# Designing a minibinder for mannose-6-phosphate isomerase

How does a small helical protein hold on to a surface that mixes aromatic rings with charged groups? This site on mannose-6-phosphate isomerase from Flavobacteriaceae presents tyrosines and phenylalanines alongside glutamates and lysines. A binder must cover the rings while leaving the charged groups either solvated or suitably paired. All structures and outcomes here are computed, and none comes from a laboratory assay.

Target sequence: MKEEKIQDILLPIIGQFVWGAKQGYGSFLNLEFGNPKTEFSGIYKPKEKNKFPFNEFENRHVTIKGEHTFFIYMSNWKIYAKENELAHDESEREEIEFALGFINGQKLNKIIINTKKNITELEFDLGGIIMISDENYADENYELWNFYTESDKVLTYRNDRKSSYEKAKMEFGKEKFTEINGIITCPNTV

Starting binder: MKLNVELKSKHDLISFMFKTFDDTVESGDLEYLFDVAEQVMEKFPEFEGEVKRMVKVLLKWYFK

Modelled complex:
């Protein structure tokens, strides 16, 4: 059985431009990489009629996703311009939007997973840094980030320093998690 | 009303809950959010921990 290393899974986004960096709700961040592609939902009716001039029409949601998505979901994060912190996961909306505007369009140079400190860093070519860390809720296991690939698989990294690389549609709880040790750098340095 | 959705993967859950969050924020109807979350946890008990964490994150953001 062939196993892929974390560095090899992450390598395709090294040297790629980040785009579509946006905040979801609270601590949710999406980072898109690679060629854009459209995704269409099933048909729905809008729930809030006041927001749509065509209240009775069925619609479809369209989204634009990259070939790879780096998703920061259940963790703390900070965004820096070099040594200056621009925003963190609890910053005001306007501060976060500014920080994401700075990040968007930069090239990703390096990803560092420091399992001793449990910090993951994304370093960009124009001085952008996203630092992902464990929350003070460390008495339960949760995911720090997910990385969606073109193979319809997701690389998951948890606060307990375990990772999984399984199909995104795999039944929940069936993922195989393995322990990660040391400081992992992508691209790999010798 | 009963939830009519099939959720197998964590990806399915995240996609569905984001849509629920969108509707909640637009309407201001937190009872809708809690009703959906309760039904998801009842129908898919394996998601209970994840749903609770997602709702906590949304509420923290919503009440800032």
């Amino acid at each position: 059985m062939k196993e892929e290393k974390i560095q090899d899974i992450l390598l395709p986004i090294i040297g790629q431009f980040v785009w579509g960096a946006k905040q979801g709700y609270g601590s949710f961040l999406n980072l898109e990489f690679g060629n854009p592609k459209t995704e269409f939902s099933g048909i729905y009716k809008p729930k809030e009629k006041n927001k749509f001039p065509f209240n009775e029409f069925e619609n479809r949601h369209v989204t634009i996703k990259g070939e790879h998505t780096f998703f920061i979901y259940m963790s703390n994060w900070k965004i820096y311009a070099k040594e200056n912190e621009l925003a963190h996961d609890e910053s005001e909306r306007e501060e976060i939007e500014f920080a994401l505007g700075f990040i968007n369009g930069q090239k990703l140079n390096k990803i560092i997973i420091n399992t001793k400190k449990n910090i993951t860093e994304l370093e960009f070519d124009l001085g952008g840094i996203i630092m992902i860390s464990d929350e003070n809720y460390a008495d339960e296991n949760y995911e720090l980030w997910n990385f969606y690939t073109e193979s319809d698989k997701v690389l998951t990294y948890r606060n307990d320093r375990k990772s999984s690389y399984e199909k995104a549609k795999m039944e929940f709880g069936k993922e195989k998690f393995t322990e990660i040790n040391g400081i992992i750098t992508c691209p790999n340095t010798v | 009303m009963k939830l009519n959705v099939e959720l197998k993967s964590k990806h399915d859950l995240i996609s569905f809950m984001f849509k629920t969050f969108d509707d909640t924020v637009e309407s201001g109807d937190l009872e809708y959010l809690f009703d959906v979350a309760e039904q998801v946890m009842e129908k898919f008990p394996e998601f209970e921990g994840e749903v609770k964490r997602m709702v906590k994150v949304l509420l923290k953001w919503y009440f800032k």

The binder has 64 residues in three helices, with helices 1 and 3 supplying most of the interface. Each step makes one or two replacements in the baseline, the best design so far, and is compared with it.

## The aromatic patches and the target's Lys47

Step 1 is Phe47Met, in helix 3, and it is predicted to bind better. Both side chains rest against the target's Phe172. The binder's Glu50 now meets that ring too, although it also approaches the like-charged target Glu143, while the binder's Glu46 and Asp22 lose some packing. A flexible methionine may fit beside Phe172 more easily than a rigid ring does. Met47 enters the baseline.

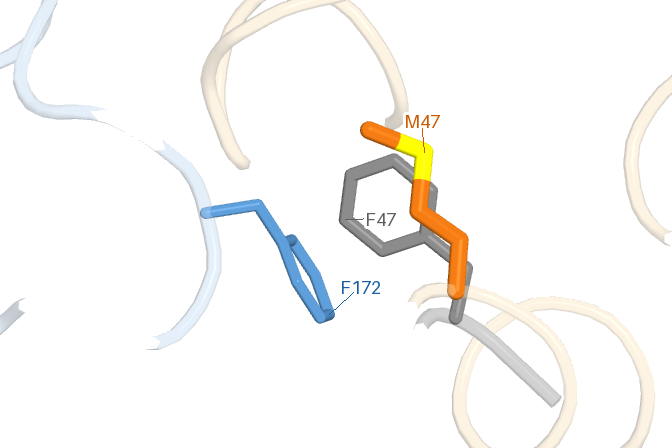
Phe47Met beside target Phe172, with the old side chain in gray, the new one in orange and the target in blue. Throughout, dashed lines are the polar contacts of just the one model drawn; the description keeps to bonds found in a majority of the models.

In step 2, Phe18Arg in helix 1 is predicted to bind far worse. Phe18 lies against the target's Tyr25, Phe28 and Phe71, whereas the arginine variant cannot be placed reliably on the target. Burying a charge among these rings probably costs more in lost hydration than it returns. Phe18 stays.

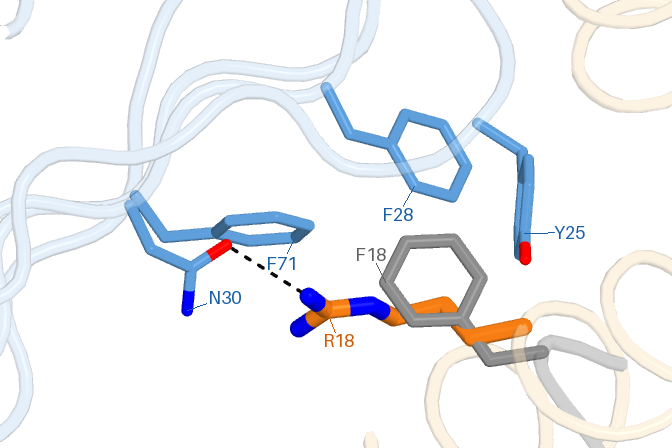
Phe18Arg with target Tyr25, Phe28, Asn30 and Phe71.

Step 3, Tyr32Trp in helix 2, is predicted to be harmless but no improvement. Either ring lies against the target's Lys47, and the packing of binder Asp22 and Glu46 returns. An aromatic face suits both the hydrocarbon stem and the charge of a lysine, and either ring seems adequate. The baseline keeps tyrosine.

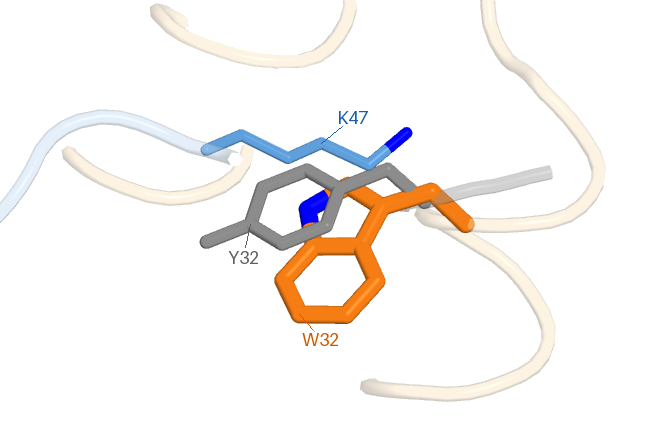
Tyr32Trp next to target Lys47.

Met47Trp, back in helix 3 for step 4, is predicted to be very harmful. Methionine contacts the target's Phe172, but with tryptophan the model settles on no dependable arrangement. Since methionine also outperforms phenylalanine, the likely reading is that this space accommodates bulky, rigid groups poorly. Met47 remains.

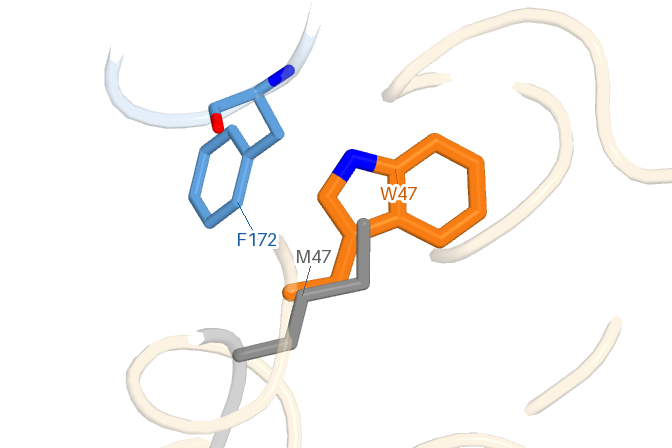
Met47Trp beside target Phe172.

## The C-terminal loop and the central face

Step 5 makes Lys64Glu in the C-terminal loop, and the design is predicted to bind much worse. Lys64 lies along the target's Glu90 and hydrogen-bonds to the backbone of target Ser91. With glutamate, the binder's position becomes uncertain. This target loop is acidic, so repulsion is a plausible cause, and lysine is retained.

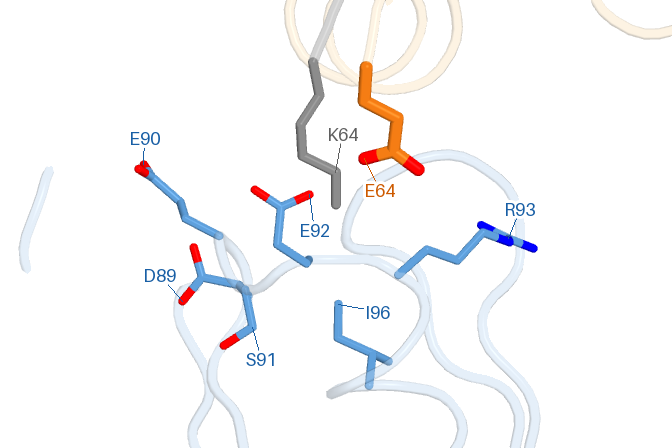
Lys64Glu near target Asp89, Glu90, Ser91, Glu92 and Arg93.

Step 6 combines Asp22Glu in helix 1 with Val57Phe in helix 3, and the pair is predicted to be harmful. Asp22 hydrogen-bonds to the target's Tyr25, whereas Glu22 only leans on it. Phe57 keeps valine's partners, target Phe28 and Met74. Farther away, binder Lys10 and His11 gain contacts while Ile14 and Glu50 lose some. Lost hydrogen bonding or crowding at position 57 could be responsible, but this step cannot separate them. Neither replacement is kept.

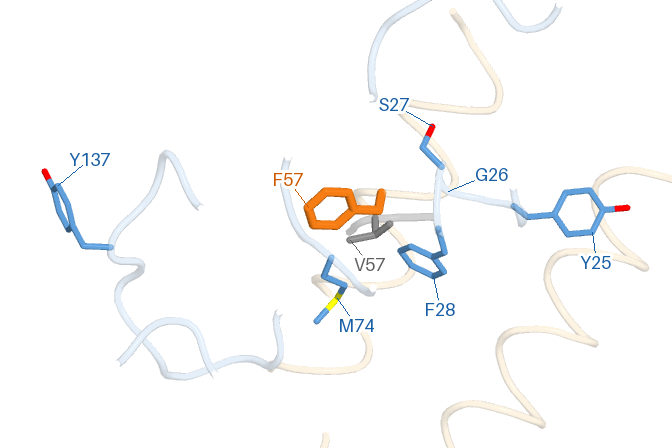
Val57Phe with target Tyr25, Gly26, Phe28, Met74 and Tyr137.

With Tyr32Gln in helix 2, step 7 is predicted to bind far worse. Tyrosine's contact with the target's Lys47 gives way to a complex too uncertain to interpret. Tryptophan is tolerated here and glutamine is not, which suggests that a broad aromatic surface matters. Tyr32 stays.

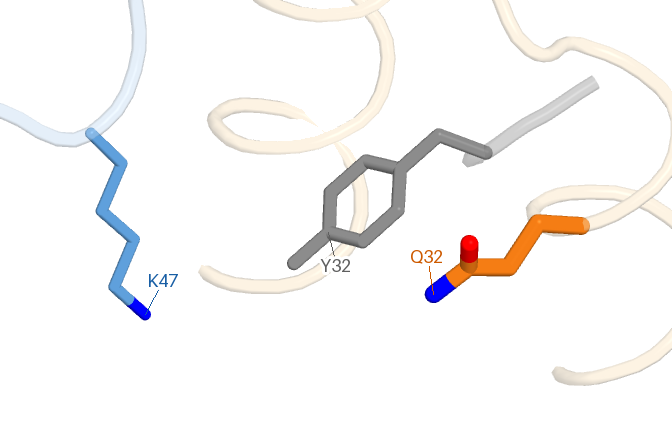
Tyr32Gln next to target Lys47.

Step 8, Val25Glu in helix 1, leaves predicted binding about the same. Both residues touch the target's Tyr25. Binder Asp23 and Trp61 pick up contacts with target Lys47 and Gln23, respectively, while binder Asp22 loses its backbone hydrogen bond. Glutamate can probably pack through its methylenes and leave its charge in water. The baseline keeps valine.

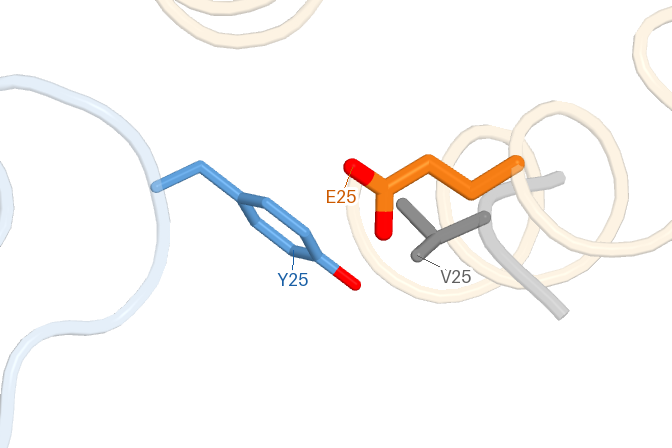
Val25Glu against target Tyr25.

Val57Ile in helix 3, step 9, is predicted to bind worse. Valine nestles against the target's Phe28 and Met74, but isoleucine yields no trustworthy docked structure. This replacement adds a single carbon, so the space is probably tight, a reading also consistent with the phenylalanine in step 6. Val57 is retained.

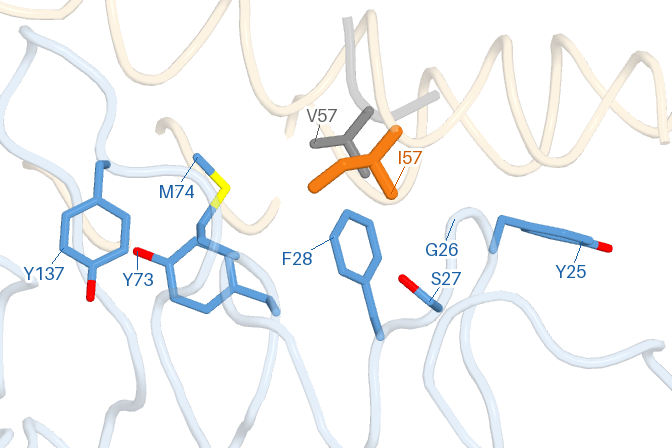
Val57Ile with target Gly26, Phe28, Tyr73, Met74 and Tyr137.

## Helix 3 and the loop before it

In step 10, Glu46Lys in helix 3 is predicted to be helpful. Both side chains only graze the target's Phe172, and binder Phe18 loses its contact with target Tyr25, so the contacts do not explain the gain. The target's Glu171 is nearby, and a positive charge may suit that neighborhood, although no salt bridge appears. Lys46 is carried forward.

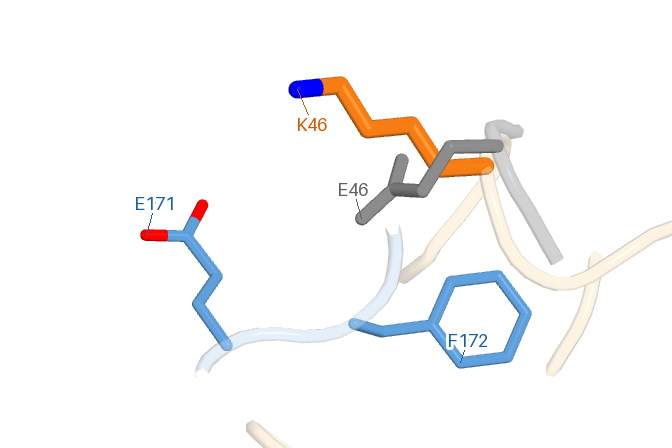
Glu46Lys near target Glu171 and Phe172.

Step 11 pairs Phe44Tyr, in the loop before helix 3, with Leu58Phe in that helix, and the result is predicted to bind better. Position 44 has no lasting target contact in either form. Phe58, like leucine, meets the target's Tyr25, and binder Lys46 now settles against target Phe172. Contact between rings at position 58 is a reasonable explanation, but neither replacement is tested alone. Both join the baseline.

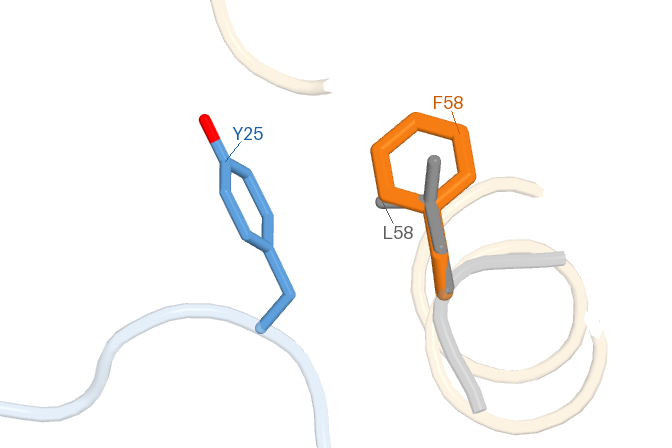
Leu58Phe against target Tyr25.

Glu48Lys in helix 3 is step 12, and it is predicted to be harmful. Neither residue holds a contact with the target, so any explanation is speculative; the binder's own charge balance may be disturbed. Adding positive charge is evidently no general recipe, and Glu48 stays.

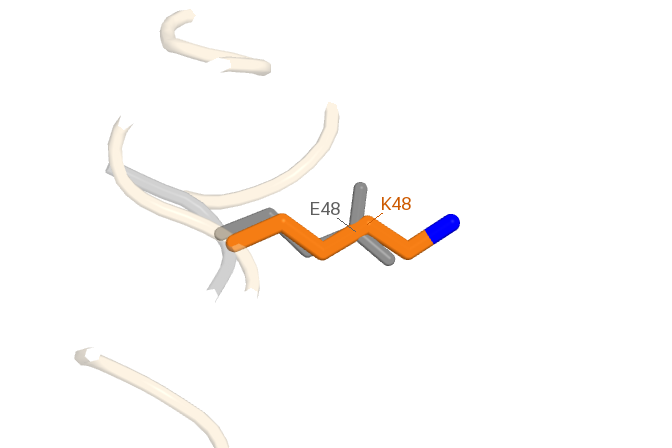
Glu48Lys, with no target residue near enough to show.

Step 13, Phe63Asp at the end of helix 3, is also predicted to bind worse. Neither side chain engages the target steadily, though binder Lys46 slips off target Phe172. The effect may be indirect, since aspartate is a poor helix former and cannot replace a ring's packing within the binder. Phe63 remains.

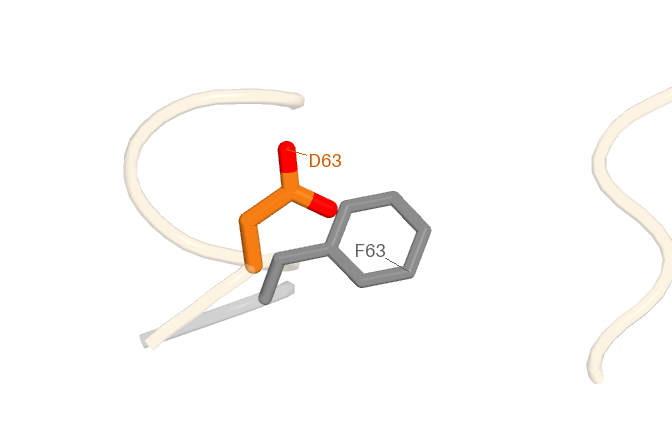
Phe63Asp, with no target residue near enough to show.

## Helix 1 and its neighbors

Step 14 tries Phe18Leu in helix 1, which is predicted to bind better. In this baseline phenylalanine touches the target's Phe28 and Phe71, while leucine touches only Phe28. Binder Lys19 gains a hydrogen bond to target His61, and binder Lys60 loses packing against target Glu90. Set beside the arginine result, this suggests that position 18 needs nonpolar character, and that a smaller group may let the helix sit more comfortably. Leu18 is adopted.

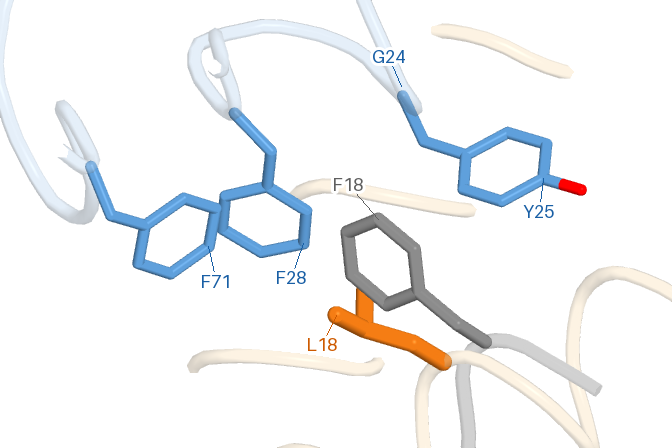
Phe18Leu with target Gly24, Tyr25, Phe28 and Phe71.

Together, Phe21Gln in helix 1 and Glu50Ala in helix 3 make step 15, predicted to be very harmful. Phe21 rests on the target's Tyr25, whereas glutamine merely brushes Tyr25 and Gly26. Alanine keeps Glu50's contact with target Phe172 but loses its packing and hydrogen bond to target Tyr73. Binder Lys19 and Asp22 also lose hydrogen bonding. Removing the like charge near target Glu143 does not compensate, nor do new contacts from binder Lys10 and Lys60. Either replacement could drive the loss, and both are discarded.

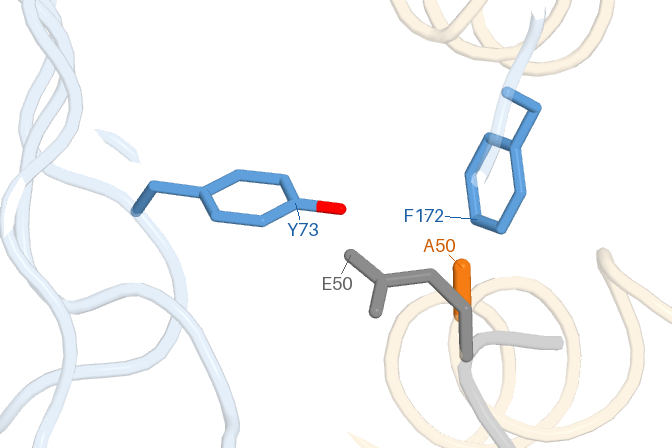
Glu50Ala with target Tyr73 and Phe172.

In step 16, Lys10Val near the start of helix 1 is predicted to bind far worse. Lysine packs against the target's Phe172 and Glu143 and forms a salt bridge with the latter. Valine keeps only the Phe172 contact. The loss probably reflects the missing charge and the reach needed to deliver it. Lys10 stays.

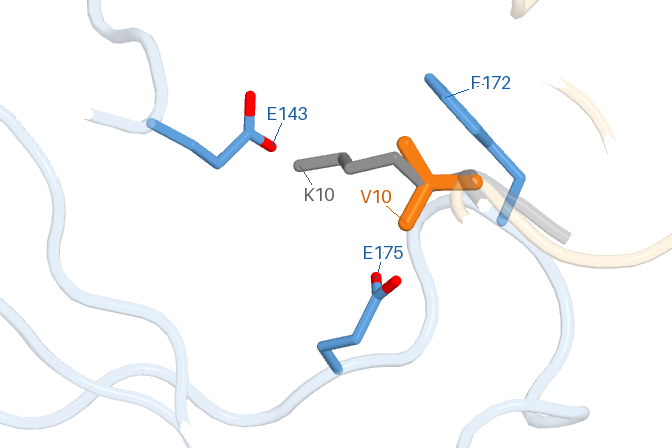
Lys10Val with target Glu143, Phe172 and Glu175.

## Positions near the target's Glu90 and Tyr137

Lys64Tyr, in the C-terminal loop, is step 17 and is predicted to be harmful. Lysine hydrogen-bonds to the backbone of target Glu90 and Ser91, while tyrosine keeps only the Glu90 bond. The neutral residue costs less than glutamate did in step 5, against an earlier baseline, which fits a preference for positive charge beside this acidic loop. Lys64 is kept.

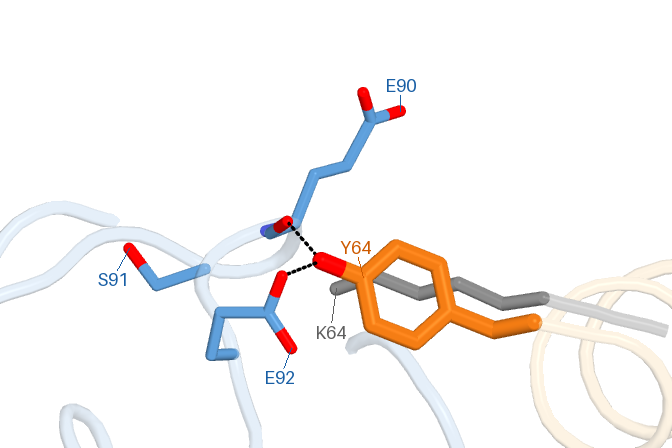
Lys64Tyr with target Glu90, Ser91 and Glu92.

Step 18, Lys56Ile in helix 3, is predicted to make little difference. Lysine only skims the target's Tyr137, and isoleucine has no persistent partner. Binder Lys19 loses its hydrogen bond to target His61 at no evident cost, so that bond alone is unlikely to explain step 14. The baseline keeps Lys56.

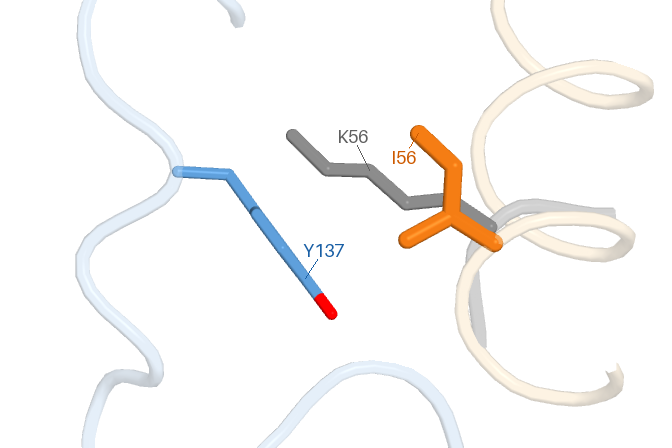
Lys56Ile near target Tyr137.

## The whole interface

The best design is the one from step 14, carrying Phe18Leu, Phe44Tyr, Glu46Lys, Phe47Met and Leu58Phe. It is predicted to bind far better than the starting binder, and its interface is modelled with confidence.

Final binder: MKLNVELKSKHDLISFMLKTFDDTVESGDLEYLFDVAEQVMEKYPKMEGEVKRMVKVFLKWYFK

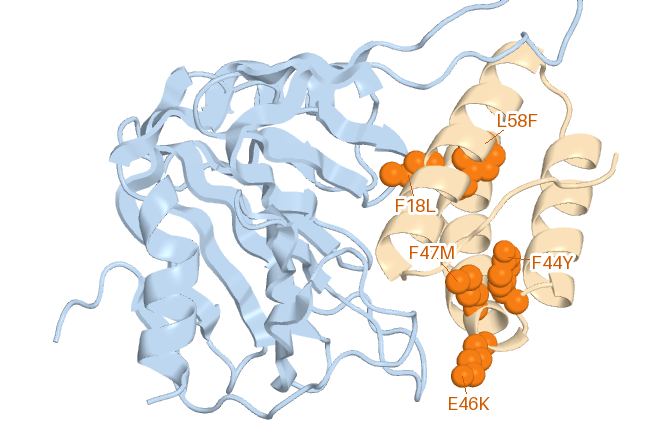
The final complex, with the target in pale blue, the binder in pale orange and the side chains that differ from the start as orange spheres.

The predictions favor closely fitted nonpolar side chains on the target's rings: leucine at binder position 18 and valine at 57 against target Phe28, and methionine at 47 against target Phe172. The best design surrounds target Tyr25 with binder Phe21, Asp22, Phe58 and Trp61, and meets target Tyr73 with binder Glu50, although no step isolates their individual contributions. Position 32 favors an aromatic ring against target Lys47.

Around this core, the predictions favor lysine at position 10 for target Glu143, at 64 for the target's Glu90 loop, and at 46 near target Glu171. Positions 25 and 56 tolerate the replacements tried. The changes predicted to weaken binding, and so best avoided, are arginine at 18, tryptophan at 47, extra bulk at 57, glutamine at 32, and loss of lysine at 10 or 64, especially to an acid at 64. Binder Glu48 and Phe63 are also best preserved, even though neither has a steady contact with the target.